Student: The target is a metal-binding protein from Gammaproteobacteria, or possibly one domain of it. Its site consists mostly of loops, rich in methionine and cysteine.

Target sequence: MVFQRFIDAIGSLAISFLLISHTAYASSTPSPVAAADKPIQLAVYKSPTCGCCEEWISHLQSHGLKSTIHHPDDLNAIKNRYRISPQYQSCHTAVSPDGYVFEGHIPAPVITRFLAEKPRGAIGLAVPGMPVGSPGMEMGERFTPYDVLLLKSDGSSEVYIRITSLTQTF

The starting design, a helical minibinder of 71 residues: DSEEFRRMLKKMGLEEQRYFLQTQLRHYEEQGDREEMEELVRFMREYLKDADPEGRALFREKLRLYREAIQ

The two are predicted to dock like this:
Amino acid sequence: MVFQRFIDAIGSLAISFLLISHTAYASSTPSPVAAADKPIQLAVYKSPTCGCCEEWISHLQSHGLKSTIHHPDDLNAIKNRYRISPQYQSCHTAVSPDGYVFEGHIPAPVITRFLAEKPRGAIGLAVPGMPVGSPGMEMGERFTPYDVLLLKSDGSSEVYIRITSLTQTF
Amino acid sequence: DSEEFRRMLKKMGLEEQRYFLQTQLRHYEEQGDREEMEELVRFMREYLKDADPEGRALFREKLRLYREAIQ
């Protein structure tokens, strides 16, 4: 009498749901390739004295990201405008044309990945401070492992990607 | 090795140097590496001997607060 409730048909349907999930999401990803066909241009806000920021800008250019350079009278006002909490802050702030924020010495490939994904509820990325071995902060073979944080609209963050070596690929 | 640090610091103004120092001190604190923290503080004190008086005073006050926090 309870044999008709047996889950055999449900088990087969569950497998189908898993397959549909994987294929549909992968195939519907909008065109990071189409976005990559046009140069991404970042507005970079830095002090005039930040040479490591300039080296980070060169790193962006070597990876096909373009930039405009701005020397605001009050860099902290820029960080407040884009809602970058003090614990996430670095020596420079970059902003995409659609308003995503990129705080600090973030590897260019990670910026490109983020702009292709545009995670829901994200306002941008941060590398807090100035870790040795991050782009623009190279000191020979010295390397401090660091996280690229995803900044959320509610003011929280999560790890977007961990950087564990000078030669990490993305 | 101190020469690599000097070259890096010469690329920075005082605010960039503050972010950089705080980043390195936090890293060494997380590792429990008191010896590296003390070497960095000693290096920064020597480096700042040639800095302008305002930059030196500001940086020294922040180093004093950090040293008190790790005692």

How do the two meet?

Tutor: Binder helix 1 lies against target M137 and M139, while helix 2 runs past target T49, C91, M130 and T144. All structures and binding outcomes here are computed predictions, with nothing measured. Each design is made from the best so far, the incumbent, and compared with it.

Student: Is binding impaired by the binder swap E36A?

Tutor: No, it's predicted to be preserved. In this design, neither side chain at this helix 3 position holds a steady contact with the target, so there seems little to lose. The start remains the incumbent.

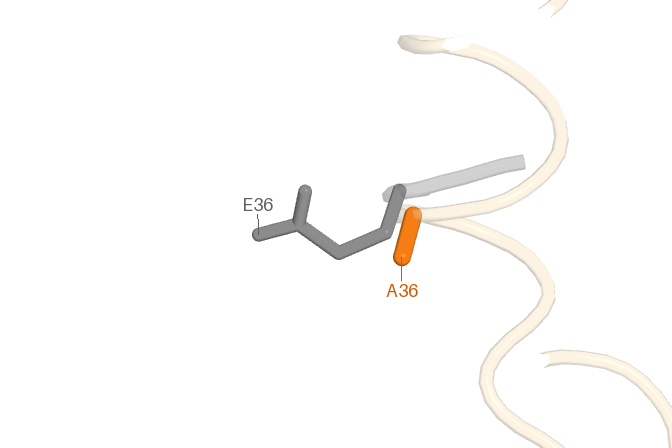
Binder swap E36A, with the old side chain gray and the new one orange; target residues, blue in close-ups, are too distant to appear. Throughout, dashed lines are the polar contacts of just the one model drawn; the discussion ignores those that don't recur across predictions.

Student: What would you expect from E16D?

Tutor: Expect much weaker binding. Binder E16, in helix 2, hydrogen-bonds to target S47 and T49 and rests against C50, C91 and M130. Aspartate keeps the charge and hydrogen bonds but loses target C91 and M130, while binder M12 slips off target M130 and M137. One carbon of reach appears to matter, so E16 stays.

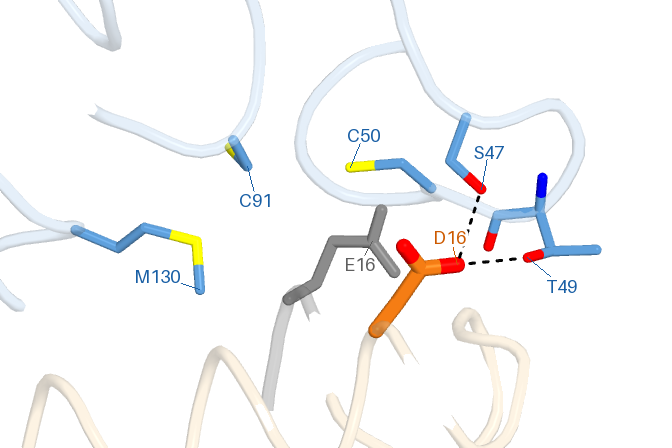
E16D beside target S47, T49, C50, C91 and M130.

Student: Where does a design with E4D, M8T and Y19D stand relative to the incumbent?

Tutor: Far behind in predicted binding, so it is dropped. In helix 1, binder E4 touches target M139, and binder M8 touches both M137 and M139. Binder Y19, in helix 2, hydrogen-bonds to target Q89 and covers S90, C91 and M130. The variant cannot be placed reliably. Smaller, polar side chains plausibly strip away packing, but no single swap can be blamed.

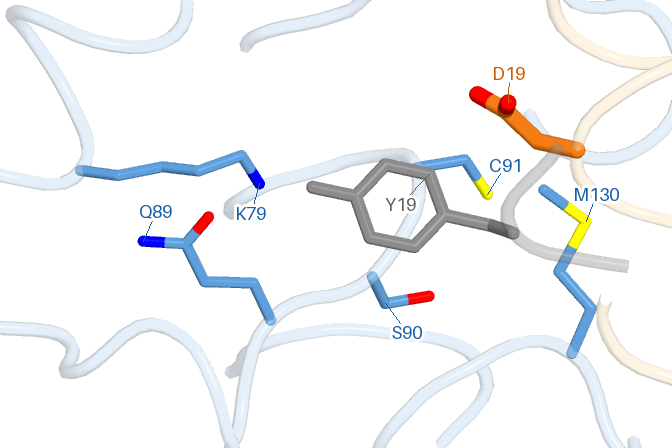
Y19D near target Q89, S90, C91 and M130.

Student: Is the interaction likely to be reinforced by D1E, E4R and F5M?

Tutor: No, it's predicted to stay about as it is, and the incumbent holds. At the binder's tip, E1 forms a salt bridge with target R142, which D1 only grazes. Binder positions 4 and 5 still touch target M139. Elsewhere, binder E16 loses both hydrogen bonds, so gains and losses may cancel.

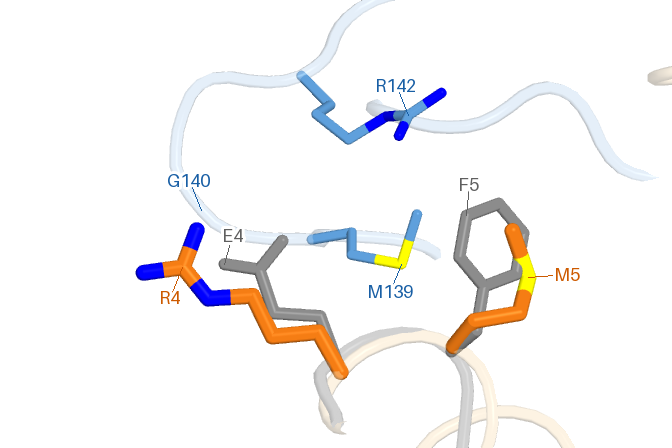
E4R and F5M beside target M139, G140 and R142.

Student: If we introduce M8L, Y19I and T23V, should we expect the binder to improve?

Tutor: No, expect a steep decline, so the set is discarded. Binder T23, in helix 2, sits against target M130 and P131 and hydrogen-bonds to the M130 backbone. Valine lacks the hydroxyl for that bond. However, the swaps at binder 8 and 19 also alter contacting side chains, and without a dependable model of the complex the cause remains open.

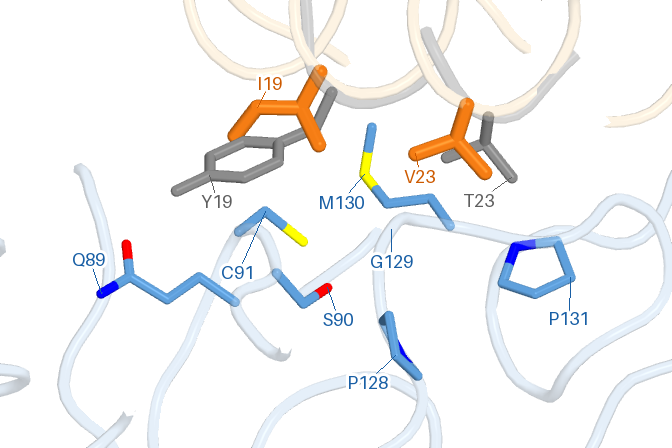
Y19I and T23V near target Q89, C91, M130 and P131.

Student: Is binding impaired by F20D?

Tutor: Yes, severely, according to the prediction. Binder F20, in helix 2, nestles against target M130, V132 and M137, whereas the aspartate variant finds no convincing placement. Burying a charge in that greasy patch is probably too costly. F20 stays.

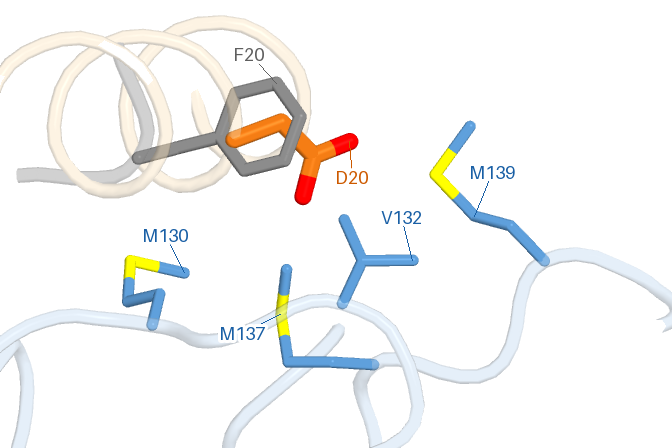
F20D laid onto the incumbent's pose, among target M130, V132, M137 and M139.

Student: What would you expect if H27N were applied?

Tutor: Expect roughly unchanged binding. Binder H27, in helix 2, leans on target T144, which asparagine only brushes. A new salt bridge between binder E39 and target R142 may compensate. The swap isn't kept.

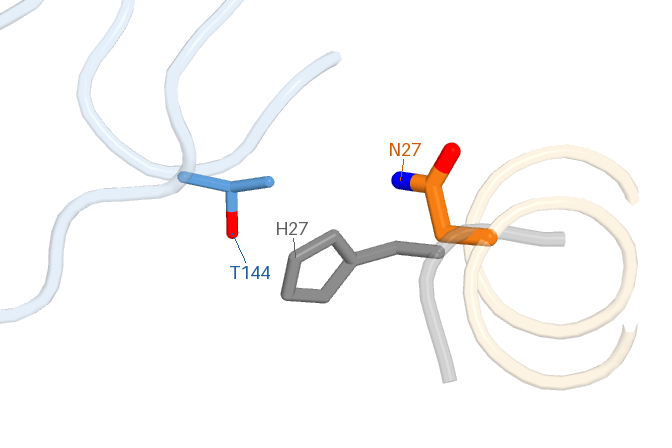
H27N beside target T144.

Student: Where does E16K stand against the incumbent?

Tutor: Far behind in the predictions, and it is set aside. Glutamate can accept hydrogen bonds from target S47 and T49, which lysine's charged amine cannot, and the variant has no trustworthy bound arrangement. Together with E16D, this suggests that both the chemistry and the length of glutamate count.

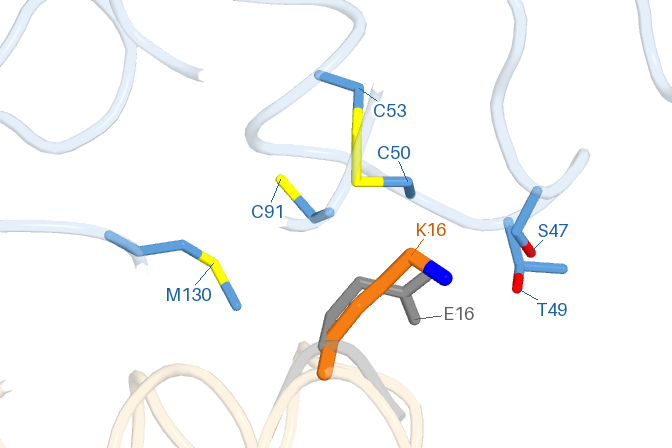
E16K near target S47, T49, C50, C91 and M130.

Student: Is T23K likely to reinforce the interaction?

Tutor: No, it's predicted to undermine it badly. Lysine gives up threonine's hydrogen bond to the target M130 backbone and its packing against M130 and P131, touching only G129. A long, charged side chain seems ill suited to this close approach, so binder T23 stays.

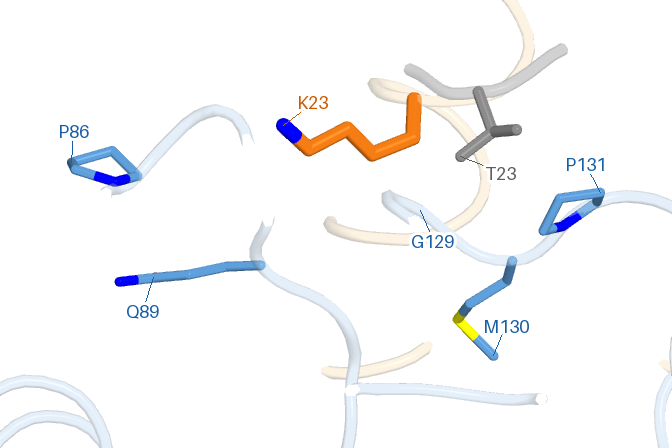
T23K near target G129, M130 and P131.

Student: Should we expect improvement if we introduce F20L?

Tutor: No, expect no meaningful change, and the incumbent stands. Leucine keeps target M137 but loses M130 and V132, while binder Q24 picks up V132. Binder K11 also loses its salt bridge to target E55. Set beside F20D, this suggests that position 20 needs hydrophobic character more than an aromatic ring.

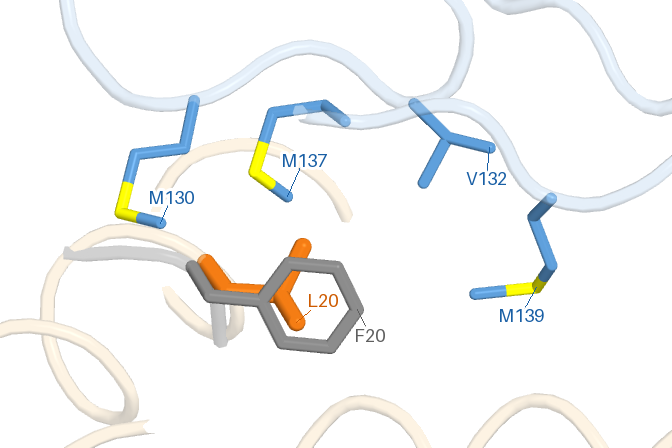
F20L among target M130, V132, M137 and M139.

Student: Is binding impaired by F5Y, Y19I and H27Y together?

Tutor: Not at all; it's predicted to be enhanced. Binder Y5 keeps target M139 and adds R142. Binder I19 gives up target Q89 and S90, keeps C91 and M130, and adds G129. Binder Y27 extends from target T144 to P145. Binder G13 and Q24 also gain hydrogen bonds to the backbones of target T49 and V132, respectively.

Broader coverage of the loops may explain the gain, though no swap earns the credit alone. Evidently Y19I, also part of an earlier losing trio, is acceptable in this company. All three swaps enter the new incumbent.

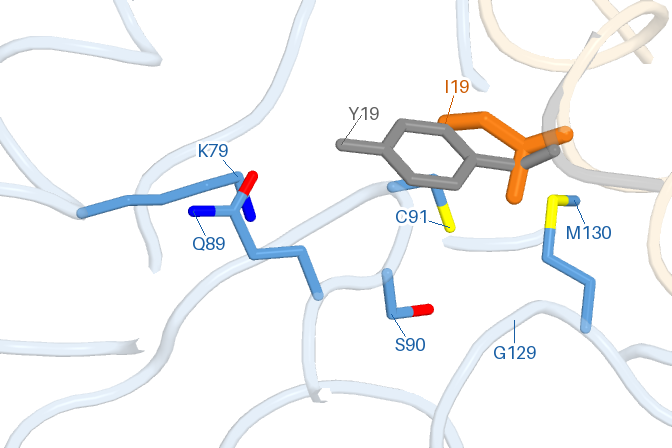
Y19I near target Q89, S90, C91, G129 and M130.

Student: What would you expect from E4V, G13L and T23M?

Tutor: Expect far weaker binding, so none is kept. In the incumbent, binder E4 forms a salt bridge with target R142, and binder T23 bonds to the target M130 backbone. Neither replacement side chain can do the same. Leucine may also strain the binder loop where G13 pairs backbone to backbone with target T49. The variant's placement is too uncertain to separate these possibilities.

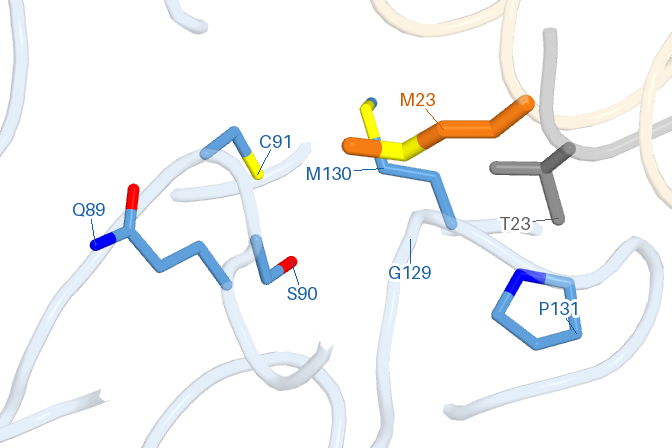
T23M laid onto the incumbent's pose, near target C91, G129, M130 and P131.

Student: Where does the Y28F design stand?

Tutor: Level with the incumbent in predicted binding, so it isn't adopted. Binder Y28, in helix 2, only skims target R142, and phenylalanine makes no lasting contact. The hydroxyl seems to contribute little.

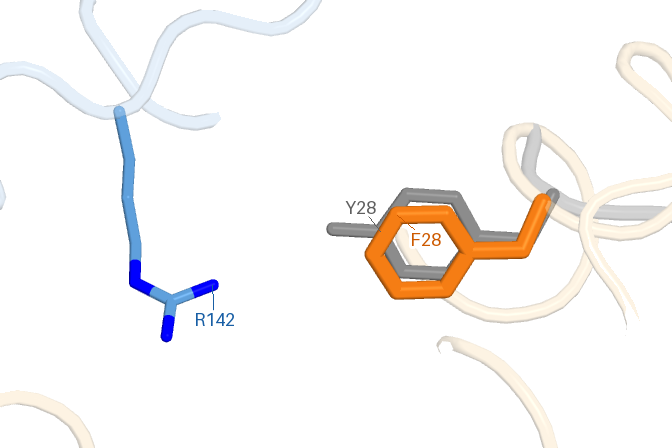
Y28F near target R142.

Student: Is the interaction likely to be reinforced by L48F?

Tutor: Yes, it's predicted to be greatly reinforced, and this becomes the incumbent. Neither leucine nor phenylalanine at this helix 3 position touches the target steadily, and elsewhere binder T23 merely loses target G129. The contacts don't explain the gain. The larger ring might improve the binder's internal packing, but that is conjecture.

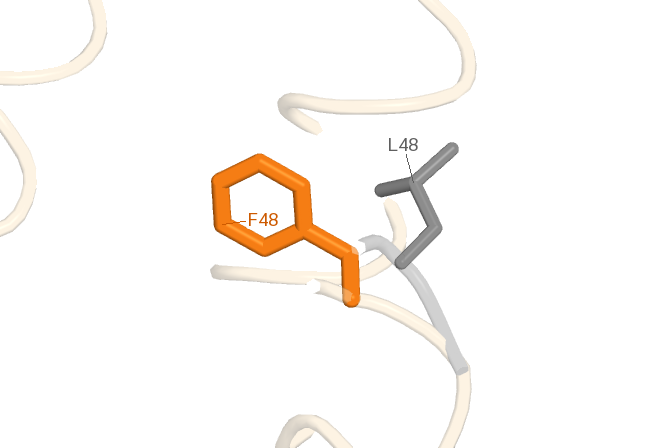
L48F, with no target residue near enough to be drawn.

Student: If we introduce Q24E, should we expect an improvement?

Tutor: No, expect about the same binding, so Q24 stays. This helix 2 glutamine hydrogen-bonds to target T144 and the V132 backbone, whereas glutamate makes only glancing contacts. Salt bridges from binder E4, E36 and E39 to target R142 also disappear, while binder Y5 gains a hydrogen bond to it. Those lost links appear dispensable or replaceable.

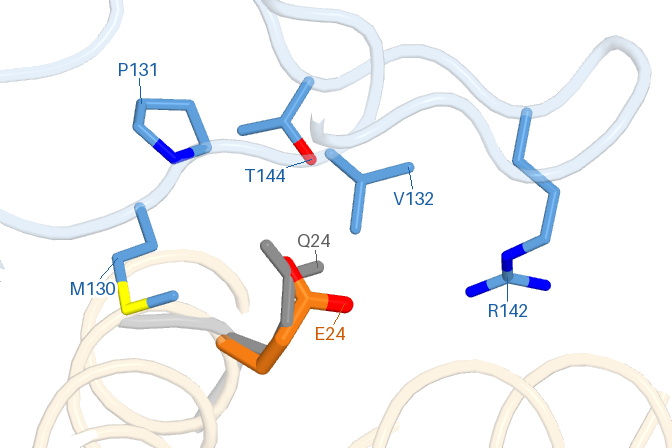
Q24E near target V132, R142 and T144.

Student: With F48 now in the binder, is binding impaired by Y28F?

Tutor: No, modelled binding is again preserved. The faint touch on target R142 vanishes as before, apparently at little cost, and the incumbent keeps Y28.

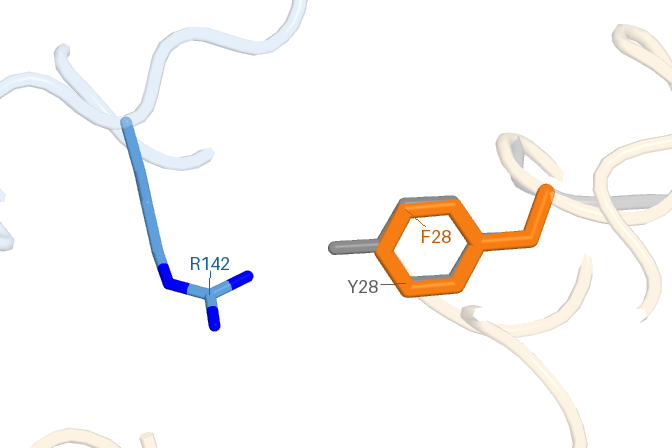
Y28F in the binder carrying F48, near target R142.

Student: What would you expect if M8D were applied?

Tutor: Expect much weaker binding, so M8 stays. This helix 1 methionine spans target M137 and M139, but aspartate reaches only M139. Binder M12 also loses target C52, and binder E16 loses its hydrogen bonds to target S47 and T49. A short, charged group against the methionines probably unsettles neighbouring parts of the interface.

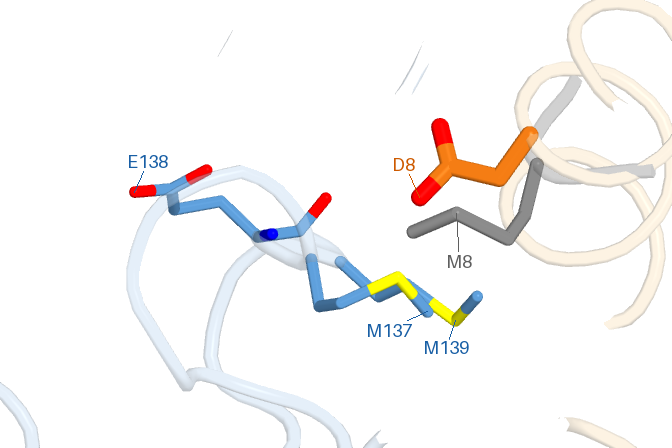
M8D beside target M137, E138 and M139.

Student: Which design is best overall?

Tutor: The one carrying F5Y, Y19I, H27Y and L48F. Its predicted binding is far better than the start's, and its interface is modelled with confidence.

Final sequence: DSEEYRRMLKKMGLEEQRIFLQTQLRYYEEQGDREEMEELVRFMREYFKDADPEGRALFREKLRLYREAIQ

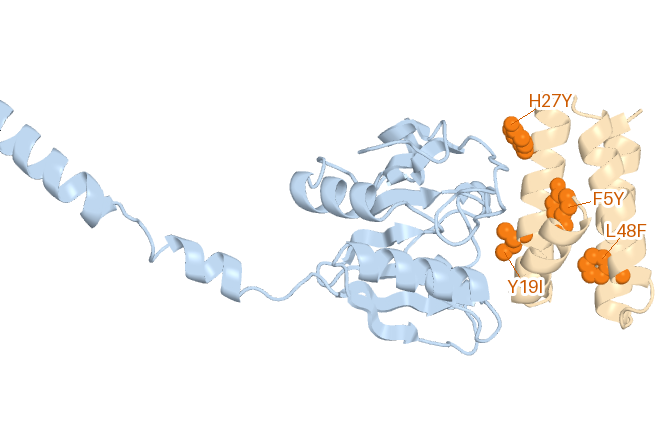
The final complex, with the target pale blue, the binder pale orange and side chains that differ from the start as orange spheres.

Student: So what does this target want from a binder?

Tutor: The predictions favor a hydrophobic face over target M130, V132, M137 and M139, supplied by binder M8, M12, I19 and F20, with leucine tolerated at 20. Beside it, they favor closely fitted polar groups: glutamate at binder 16 for target S47 and T49, and threonine at binder 23 for the target M130 backbone.

They also favor tyrosines at binder 5 and 27 with isoleucine at 19, as a set, and phenylalanine at 48, away from the interface. The swaps tried at binder 24, 28 and 36 matter little, and salt bridges to target R142 seem secondary. They argue against putting aspartate at binder 8 or 20, shortening E16 or reversing its charge, and replacing T23 with a long, charged side chain.